Designing a minibinder against a Sphingomonas STAS/SEC14 domain

A tryptophan, with a leucine beside it, sits on the last helix of the target, a STAS/SEC14 domain-containing protein from an unclassified Sphingomonas. An 83-residue minibinder is modelled against this helix and the neighbouring loop and strand. All structures and outcomes here are computed, and none is measured.

Target: MSAAAVIARPLDGFAPGSSTLLPGPLDLAVEPESGLVIVSGHGLWTPSQLHAHLRDYHDLLGRIRKPGGHVRVLVNLKDVGVQTPQVTQVLAGGTMHCHLDGDRIAMIVPGSLAKMQMRRILGTRLHEYFISEVAARLWLASGA

Starting design: SKSFEERLKEMLEYFAKEMRKRGASERQINEFKSLILRTLSESQLEQAIDEFQEYKNGDGAGDDAFEDFGFLGDSFIRNLKAQ

Computed backbone of the complex, before any changes:
């Protein structure tokens, strides 16, 4: 319920009562049309915010994963600022236990420097890095 | 003043040409075109066309976004080499 309630914000008809609400630092949703898990990041994060997000992310993936199935995740980081080294370390360590072989996580980043930096943090085993959201969506759909 | 359909065709033919240079079969190219057409909404197709036009017009900033489609083509070829 908690993670699902948050995921309604950017991609469905659920609005939390105000059209002027600012995006959270990390939002988590399931996109109804595609079935994709959508993560949207904005601004600067604290380690506490990232830990909370990663718990919700892990729980959501556990709820949606079918037996023998794989998840497809689109992570939009176009509006993310430069993060502290402490936050970066939490991200690197915290995501490695959420995924199974066969999952695909497409990271959308603002430019080529960010692409290289995120690749260093998260690797390329299950992740690929894109500037174009459309290319990311196509990669997630391929092989399915 | 080109129509949406003309701009879409131009983009898809460019992808096909680039994939052929990289060794893709016609079957692989047709499956890639099919993926694009069945996966993307009309607004997402328009976004892809805009990214292609920025690249084609020689804008250096557009090259970064459009390079993702080159990577995607390569990945698609690798995943379908058994065909």
């Amino acid at each position: 319920m908690s993670a699902a309630a948050v995921i309604a914000r950017p991609l469905d008809g659920f609005a939390p009562g105000s059209s002027t609400l600012l995006p959270g630092p990390l939002d988590l949703a399931v996109e109804p049309e595609s079935g994709l898990v959508i993560v949207s990041g904005h601004g600067l994060w604290t380690p506490s915010q990232l830990h909370a997000h990663l718990r919700d992310y892990h729980d959501l993936l556990g709820r949606i994963r079918k037996p023998g199935g794989h998840v497809r995740v689109l992570v939009n980081l176009k509006d993310v600022g430069v993060q502290t080294p402490q936050v970066t370390q939490v991200l690197a360590g915290g995501t490695m236990h959420c995924h199974l072989d066969g999952d695909r996580i497409a990271m959308i980043v603002p430019g080529s420097l960010a692409k290289m930096q995120m690749r260093r943090i998260l690797g390329t085993r299950l992740h690929e890095y894109f500037i174009s959201e459309v290319a990311a969506r196509l990669w997630l759909a391929s092989g399915a | 003043s080109k129509s949406f359909e003309e701009r879409l065709k131009e983009m898809l033919e460019y992808f096909a040409k680039e994939m052929r240079k990289r060794g893709a079969s016609e079957r692989q190219i047709n499956e890639f075109k099919s993926l694009i057409l069945r996966t993307l909404s009309e607004s997402q197709l328009e976004q892809a066309i805009d990214e292609f036009q920025e690249y084609k017009n020689g804008d250096g900033a557009g090259d970064d976004a459009f390079e993702d489609f080159g990577f995607l083509g390569d990945s698609f070829i690798r995943n379908l080499k058994a065909q």

Substitutions are always in the binder, and residues numbered above 100 belong to the target. Each variant is built on, and compared with, the best design so far.

1. D68, on binder helix 4, forms a salt bridge with K115, hydrogen-bonds to the I131 and S132 backbone, and contacts F130 and S132. Is D68→K a tighter or a looser binder? Result: Much looser, by prediction, with no reliable pose. Lysine probably repels K115 and cannot accept the backbone hydrogen bonds.

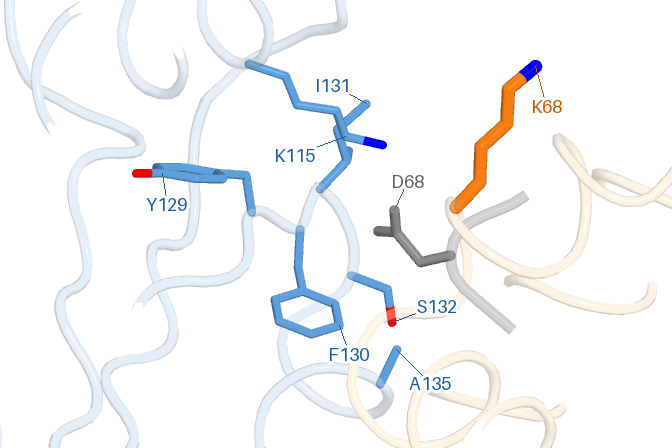
D68→K overlaid on the earlier pose near K115, I131 and S132, with the old side chain gray, the new one orange and target residues blue. Only one of the repeated predictions is pictured each time, with dashes for its possible hydrogen bonds; the text follows the consensus of the predictions, so the two can differ.

2. L35, on helix 2, lies against L138, A141 and S142. How does L35→M change affinity? Result: It probably lowers it sharply. Methionine keeps only L138, and binder D68 loses its packing against S132. A slender, flexible chain may cover this patch less well.

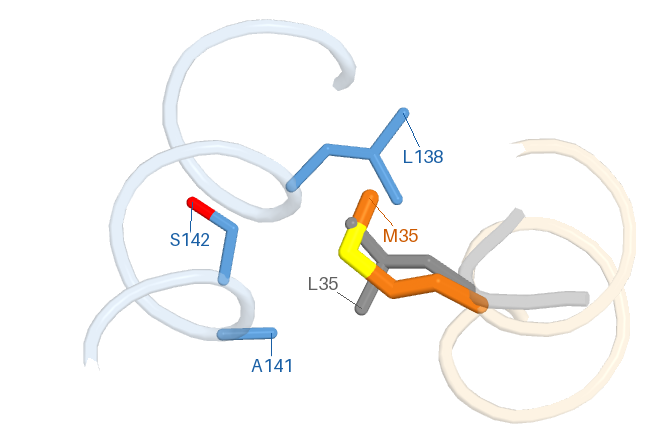
L35→M beside L138, A141 and S142.

3. L72, on helix 4, touches L138 and W139. Would skipping L72→A mean missing a better binder? Result: Yes, it is predicted to bind better and is carried forward. Alanine touches only W139, and binder D68 loses its S132 packing. However, binder F71 now reaches W139, S75 hydrogen-bonds to it, and N79 bonds to R104. The smaller residue may let helix 4 settle closer.

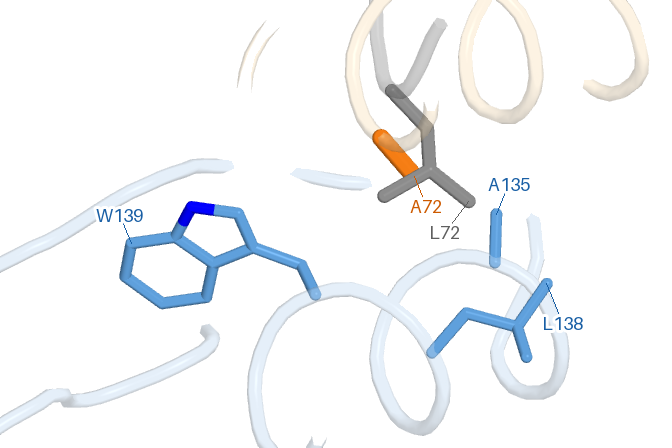
L72→A beside L138 and W139.

4. L40, in a binder loop, rests on V134 and L138. Which binds more strongly, L40→V or the best design so far? Result: The existing design, by a wide predicted margin. Valine only grazes both residues, apparently too short for this hydrophobic patch. New contacts from binder Q44 to R137 and A48 to V134 do not compensate.

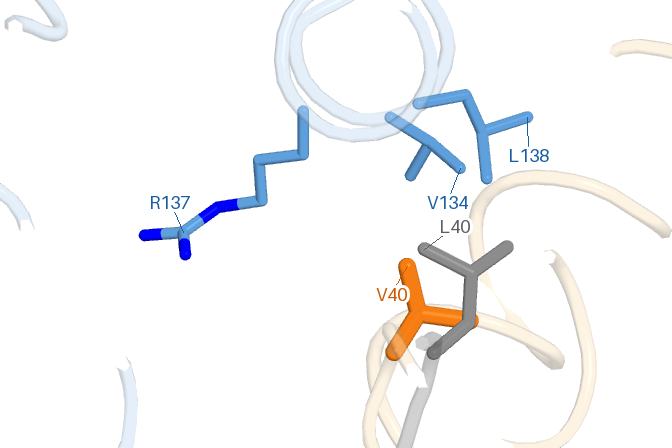
L40→V near V134, R137 and L138.

5. Q47, on helix 3, leans on V134. Does Q47→Y give a tighter or a looser binder? Result: A far looser one in the model. Tyrosine hardly meets V134, and the bond from binder N79 to R104 disappears. The rigid ring may fit poorly at this edge.

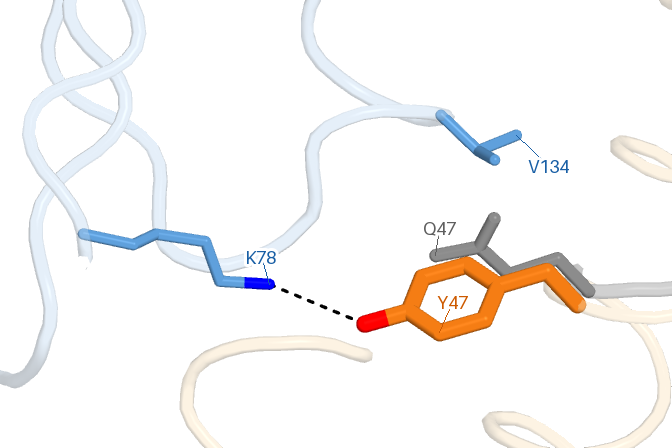
Q47→Y with the target's V134 and K78.

6. L35 now contacts A141 and S142. What does L35→F do to affinity? Result: It probably leaves it unchanged, so leucine stays. The ring adds L138 and binder D68 regains S132, but N79 loses its bond to R104. The gains and the loss may cancel.

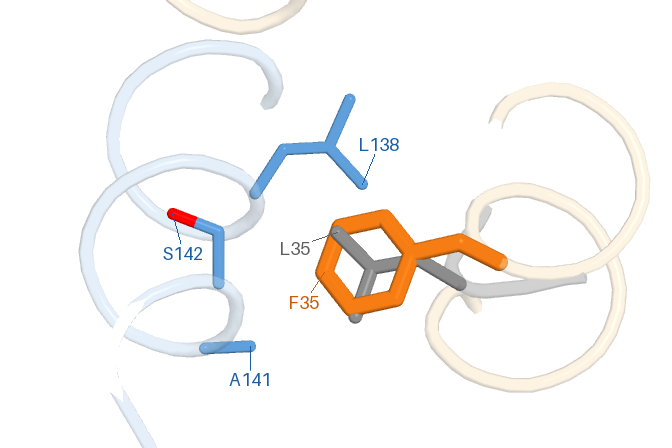
L35→F beside L138, A141 and S142.

7. F69, on helix 4, covers V134, A135 and L138. Would leaving out F69→V overlook a better binder? Result: No, predicted binding falls steeply. Valine retains only A135, and binder N79 loses R104, although A48 picks up V134. A large side chain seems necessary to span this surface.

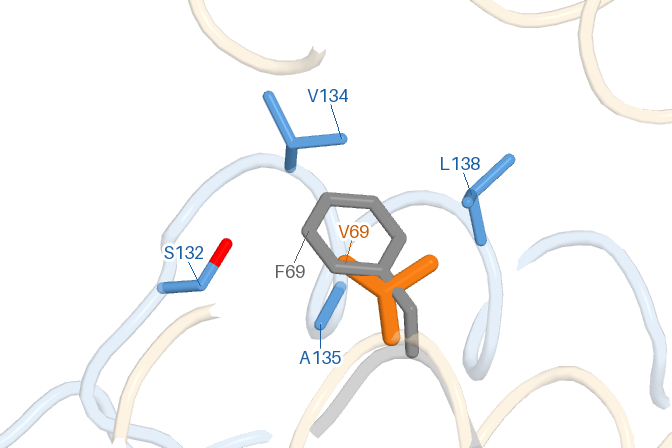
F69→V near V134, A135 and L138.

8. F32, on helix 2, grazes L138. On helix 4, D68 holds K115 and the I131–S132 backbone, S75 bonds to W139, and F76 touches S142. How does F32→I + D68→P + S75→A + F76→N rank? Result: The best design so far is predicted to be much stronger, and the variant has no dependable pose. Losing the aspartate is a plausible cause, though no substitution is isolated.

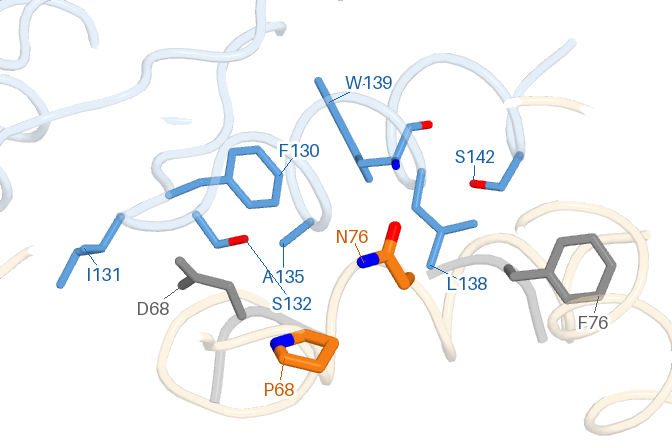
D68→P and F76→N near I131, S132, W139 and S142.

9. F32 brushes L138, and Q44, on helix 3, brushes V134 and R137. F71, on helix 4, contacts E128, F130 and W139, while F76 meets S142. Is F32→L + Q44→E + F71→L + F76→K tighter or looser? Result: Far looser, as modelled, with no convincing placement. Removing so much aromatic surface may weaken the interface or the binder's fold.

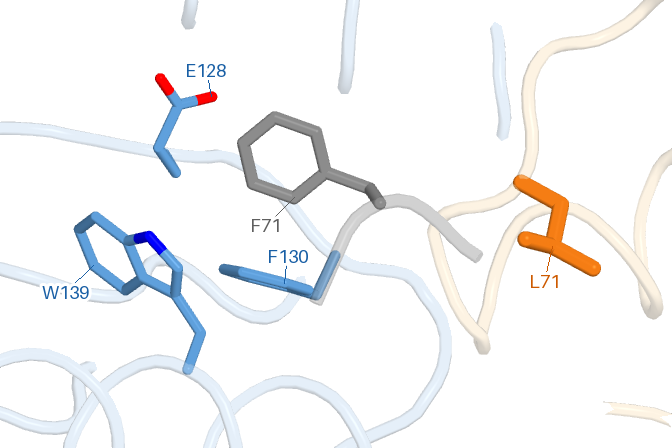
F71→L overlaid on the earlier pose near E128, F130 and W139.

10. Q47 touches V134, and loop residue D64 bonds to S112 and touches I131. On helix 4, A65 sits against I131 and S132, and A72 against W139. How does Q47→T + D64→R + A65→L + A72→S affect affinity? Result: It probably lowers it greatly, and no trustworthy pose emerges. Arginine might repel K115, or leucine crowd the target loop, but the effects cannot be separated.

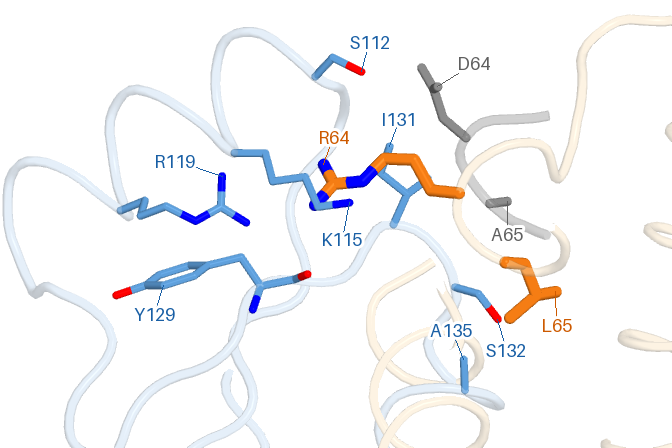
D64→R and A65→L overlaid on the earlier pose near S112, K115, I131 and S132.

11. On helix 3, Q47 meets V134 and E51 bonds to S132. F69 covers V134, A135 and L138, and F71 contacts E128, F130 and W139. Is a better binder missed by omitting Q47→I + E51→A + F69→H + F71→Y? Result: No, computed binding is far weaker and the pose is uncertain. Losing the glutamate's hydrogen bond and putting histidine on a hydrophobic patch could both contribute.

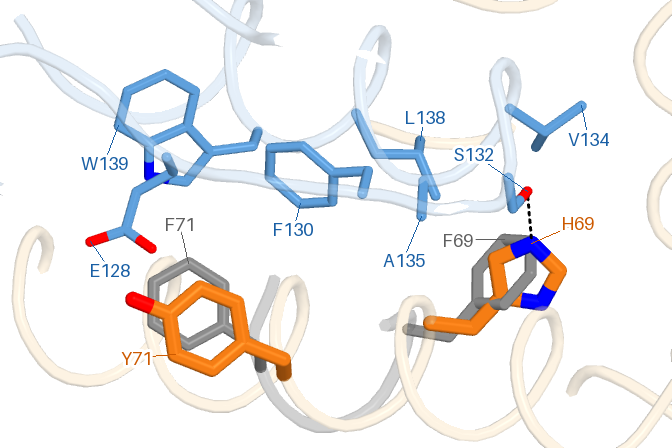
F69→H and F71→Y near F130, V134, L138 and W139.

12. I36, on helix 2, touches L138. Which is stronger, I36→V or the best design so far? Result: Neither, as they look equivalent in the model, and isoleucine stays. Valine still reaches L138, suggesting that the extra carbon adds little.

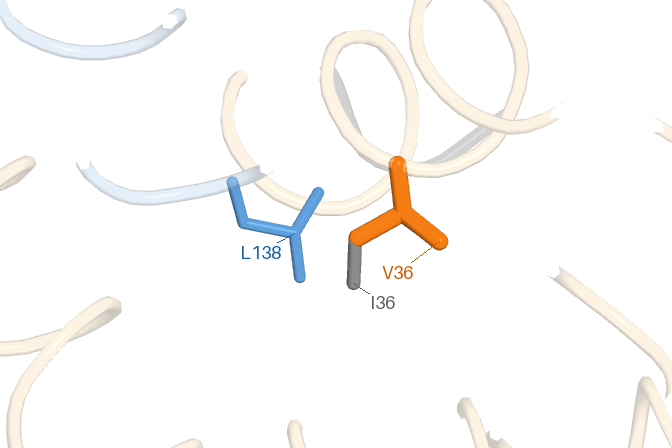
I36→V beside L138.

13. F32 skims L138, and T39, also on helix 2, contacts L138 and A141. F71 meets E128, F130 and W139, and F76 meets S142. Does F32→Y + T39→L + F71→I + F76→V bind more tightly or more loosely? Result: Much more loosely, by prediction. Y32 still skims L138 and L39 adds R137, but I71 loses W139 and V76 scarcely reaches S142. Binder S75 switches its bond from W139 to S142, and N79 loses R104. Helix 4 may have shifted, which new contacts from binder Q44 to V134 and A72 to L138 fail to offset.

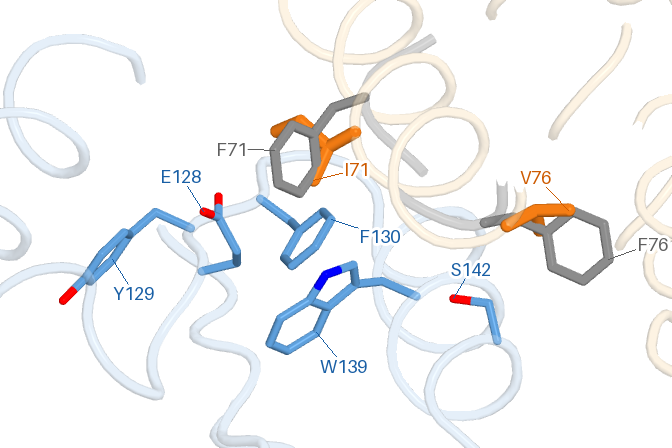
F71→I and F76→V near F130, W139 and S142.

14. L35 touches A141 and S142, and F69 covers V134, A135 and L138. S43, on helix 3, and G70, on helix 4, make no lasting target contact. How does L35→F + S43→A + F69→Y + G70→L change affinity? Result: It probably raises it, and all four are carried forward. F35 adds L138. Y69 gives up L138 but keeps V134 and A135, and both touches and hydrogen-bonds to S132. Binder Q44 gains V134. A43 and L70 remain off the interface and might stabilize their helices. L35→F alone was neutral, so the others probably contribute, but none can be singled out.

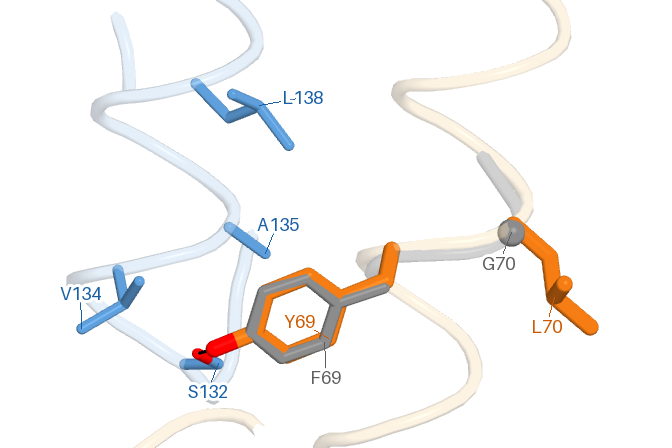
F69→Y and G70→L, with S132, V134, A135 and L138.

15. F71 lies against E128, F130 and W139. Would passing over F71→T forfeit a better binder? Result: No, it is expected to bind about the same, and phenylalanine stays. Threonine keeps only E128, while binder A72 gains L138. Despite its broad contact, the ring appears dispensable in this design.

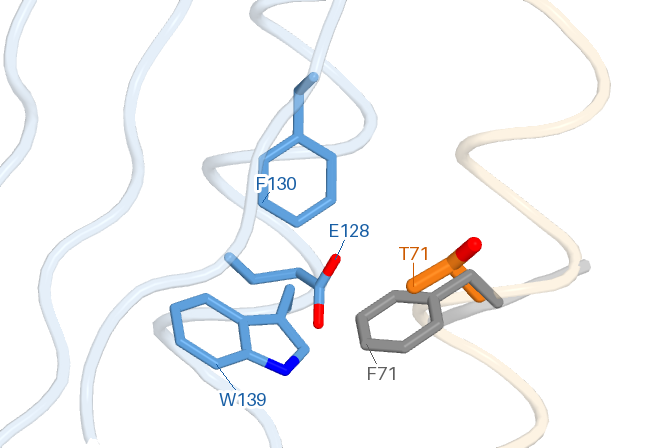
F71→T near E128, F130 and W139.

16. D64, in the loop before helix 4, now only brushes I131. How does D64→Q rank against the best design so far? Result: They are level in predicted affinity, so aspartate stays. Glutamine bonds to S112 and contacts I131, while binder A65 loses I131, possibly an even trade.

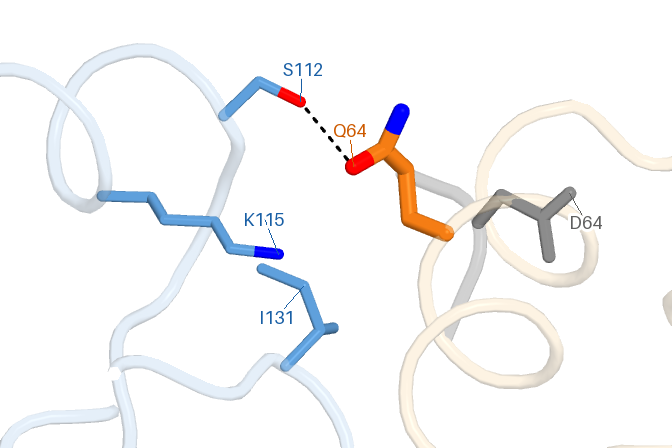
D64→Q near S112, K115 and I131.

17. R78, on helix 4, has no persistent contact with the target. Is R78→P tighter or looser? Result: It is modelled as far looser, without a credible pose. Proline lacks a backbone hydrogen-bond donor and probably distorts the helix carrying binder S75, F76 and N79.

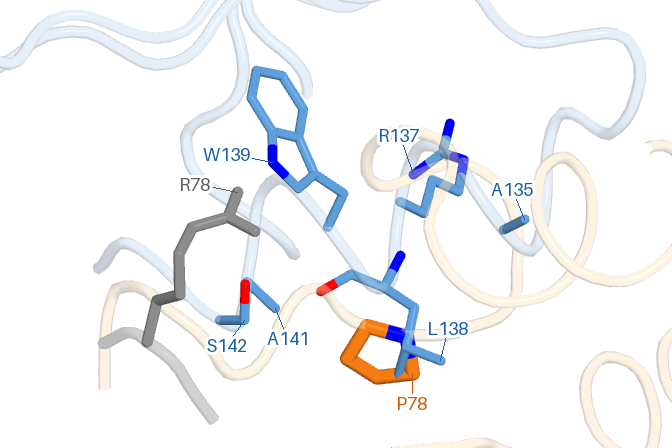
R78→P overlaid on the earlier pose near W139 and S142.

18. A61, in a binder loop, makes no regular target contact. What does A61→K do to affinity? Result: Probably nothing, and alanine stays. Lysine does not engage the target either, so its charge likely faces solvent.

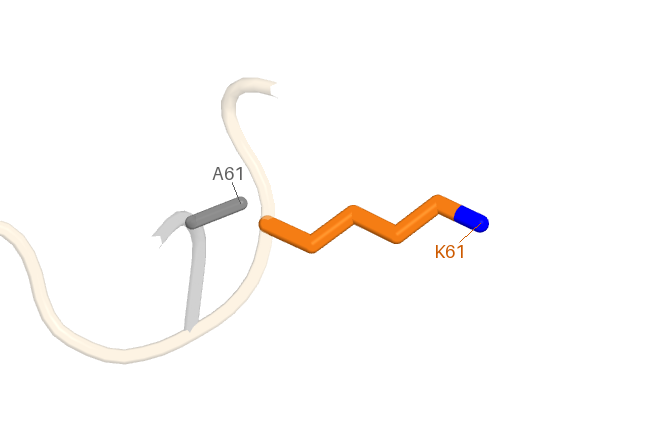
A61→K, with no target residue close enough to be drawn.

19. A72 sits against W139. Would dropping A72→G from the panel lose a better binder? Result: No, predicted binding declines sharply and no reliable pose remains. Glycine removes the methyl group that meets the tryptophan and probably loosens the helix.

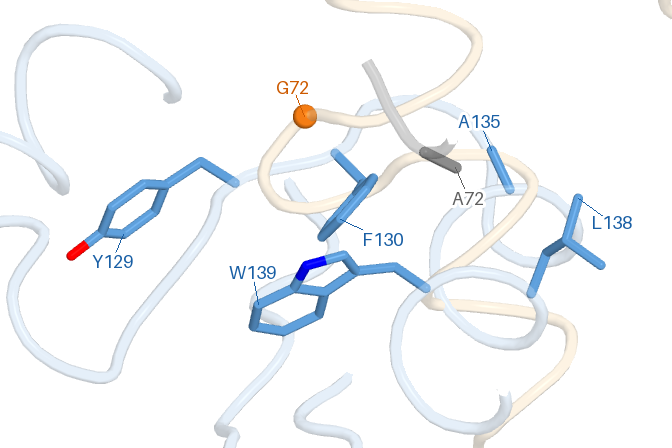
A72→G overlaid on the earlier pose near L138 and W139.

The best design overall is variant 14, carrying L35→F + S43→A + F69→Y + G70→L + L72→A. It is predicted to bind far better than the starting design, with a confidently modelled interface.

Final design: SKSFEERLKEMLEYFAKEMRKRGASERQINEFKSFILRTLSEAQLEQAIDEFQEYKNGDGAGDDAFEDYLFAGDSFIRNLKAQ

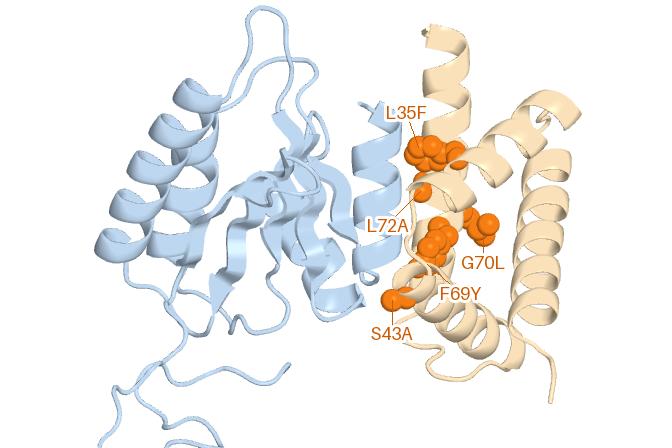
The final complex, with the target pale blue, the binder pale orange and side chains that differ from the start as orange spheres.

What does this target want from a binder? The predictions favor hydrophobic cover for its V134 and L138, with leucine at binder position 40, leucine or phenylalanine at 35, isoleucine or valine at 36, and glutamine at 47 along the edge. They favor aspartate at 68, facing K115 and the I131–S132 backbone, and a large aromatic residue at 69, where the final tyrosine joins binder E51 in bonding to S132. Opposite W139, alanine at 72 does better than leucine or glycine, apparently letting binder S75 and N79 bond to W139 and R104.

Positions 61, 64 and 71 tolerate lysine, glutamine and threonine respectively, with no predicted gain. The predictions argue against lysine at 68, valine at 40 or 69, methionine at 35, tyrosine at 47, and helix-disrupting residues such as glycine at 72 or proline at 78, even though 78 lies outside the interface.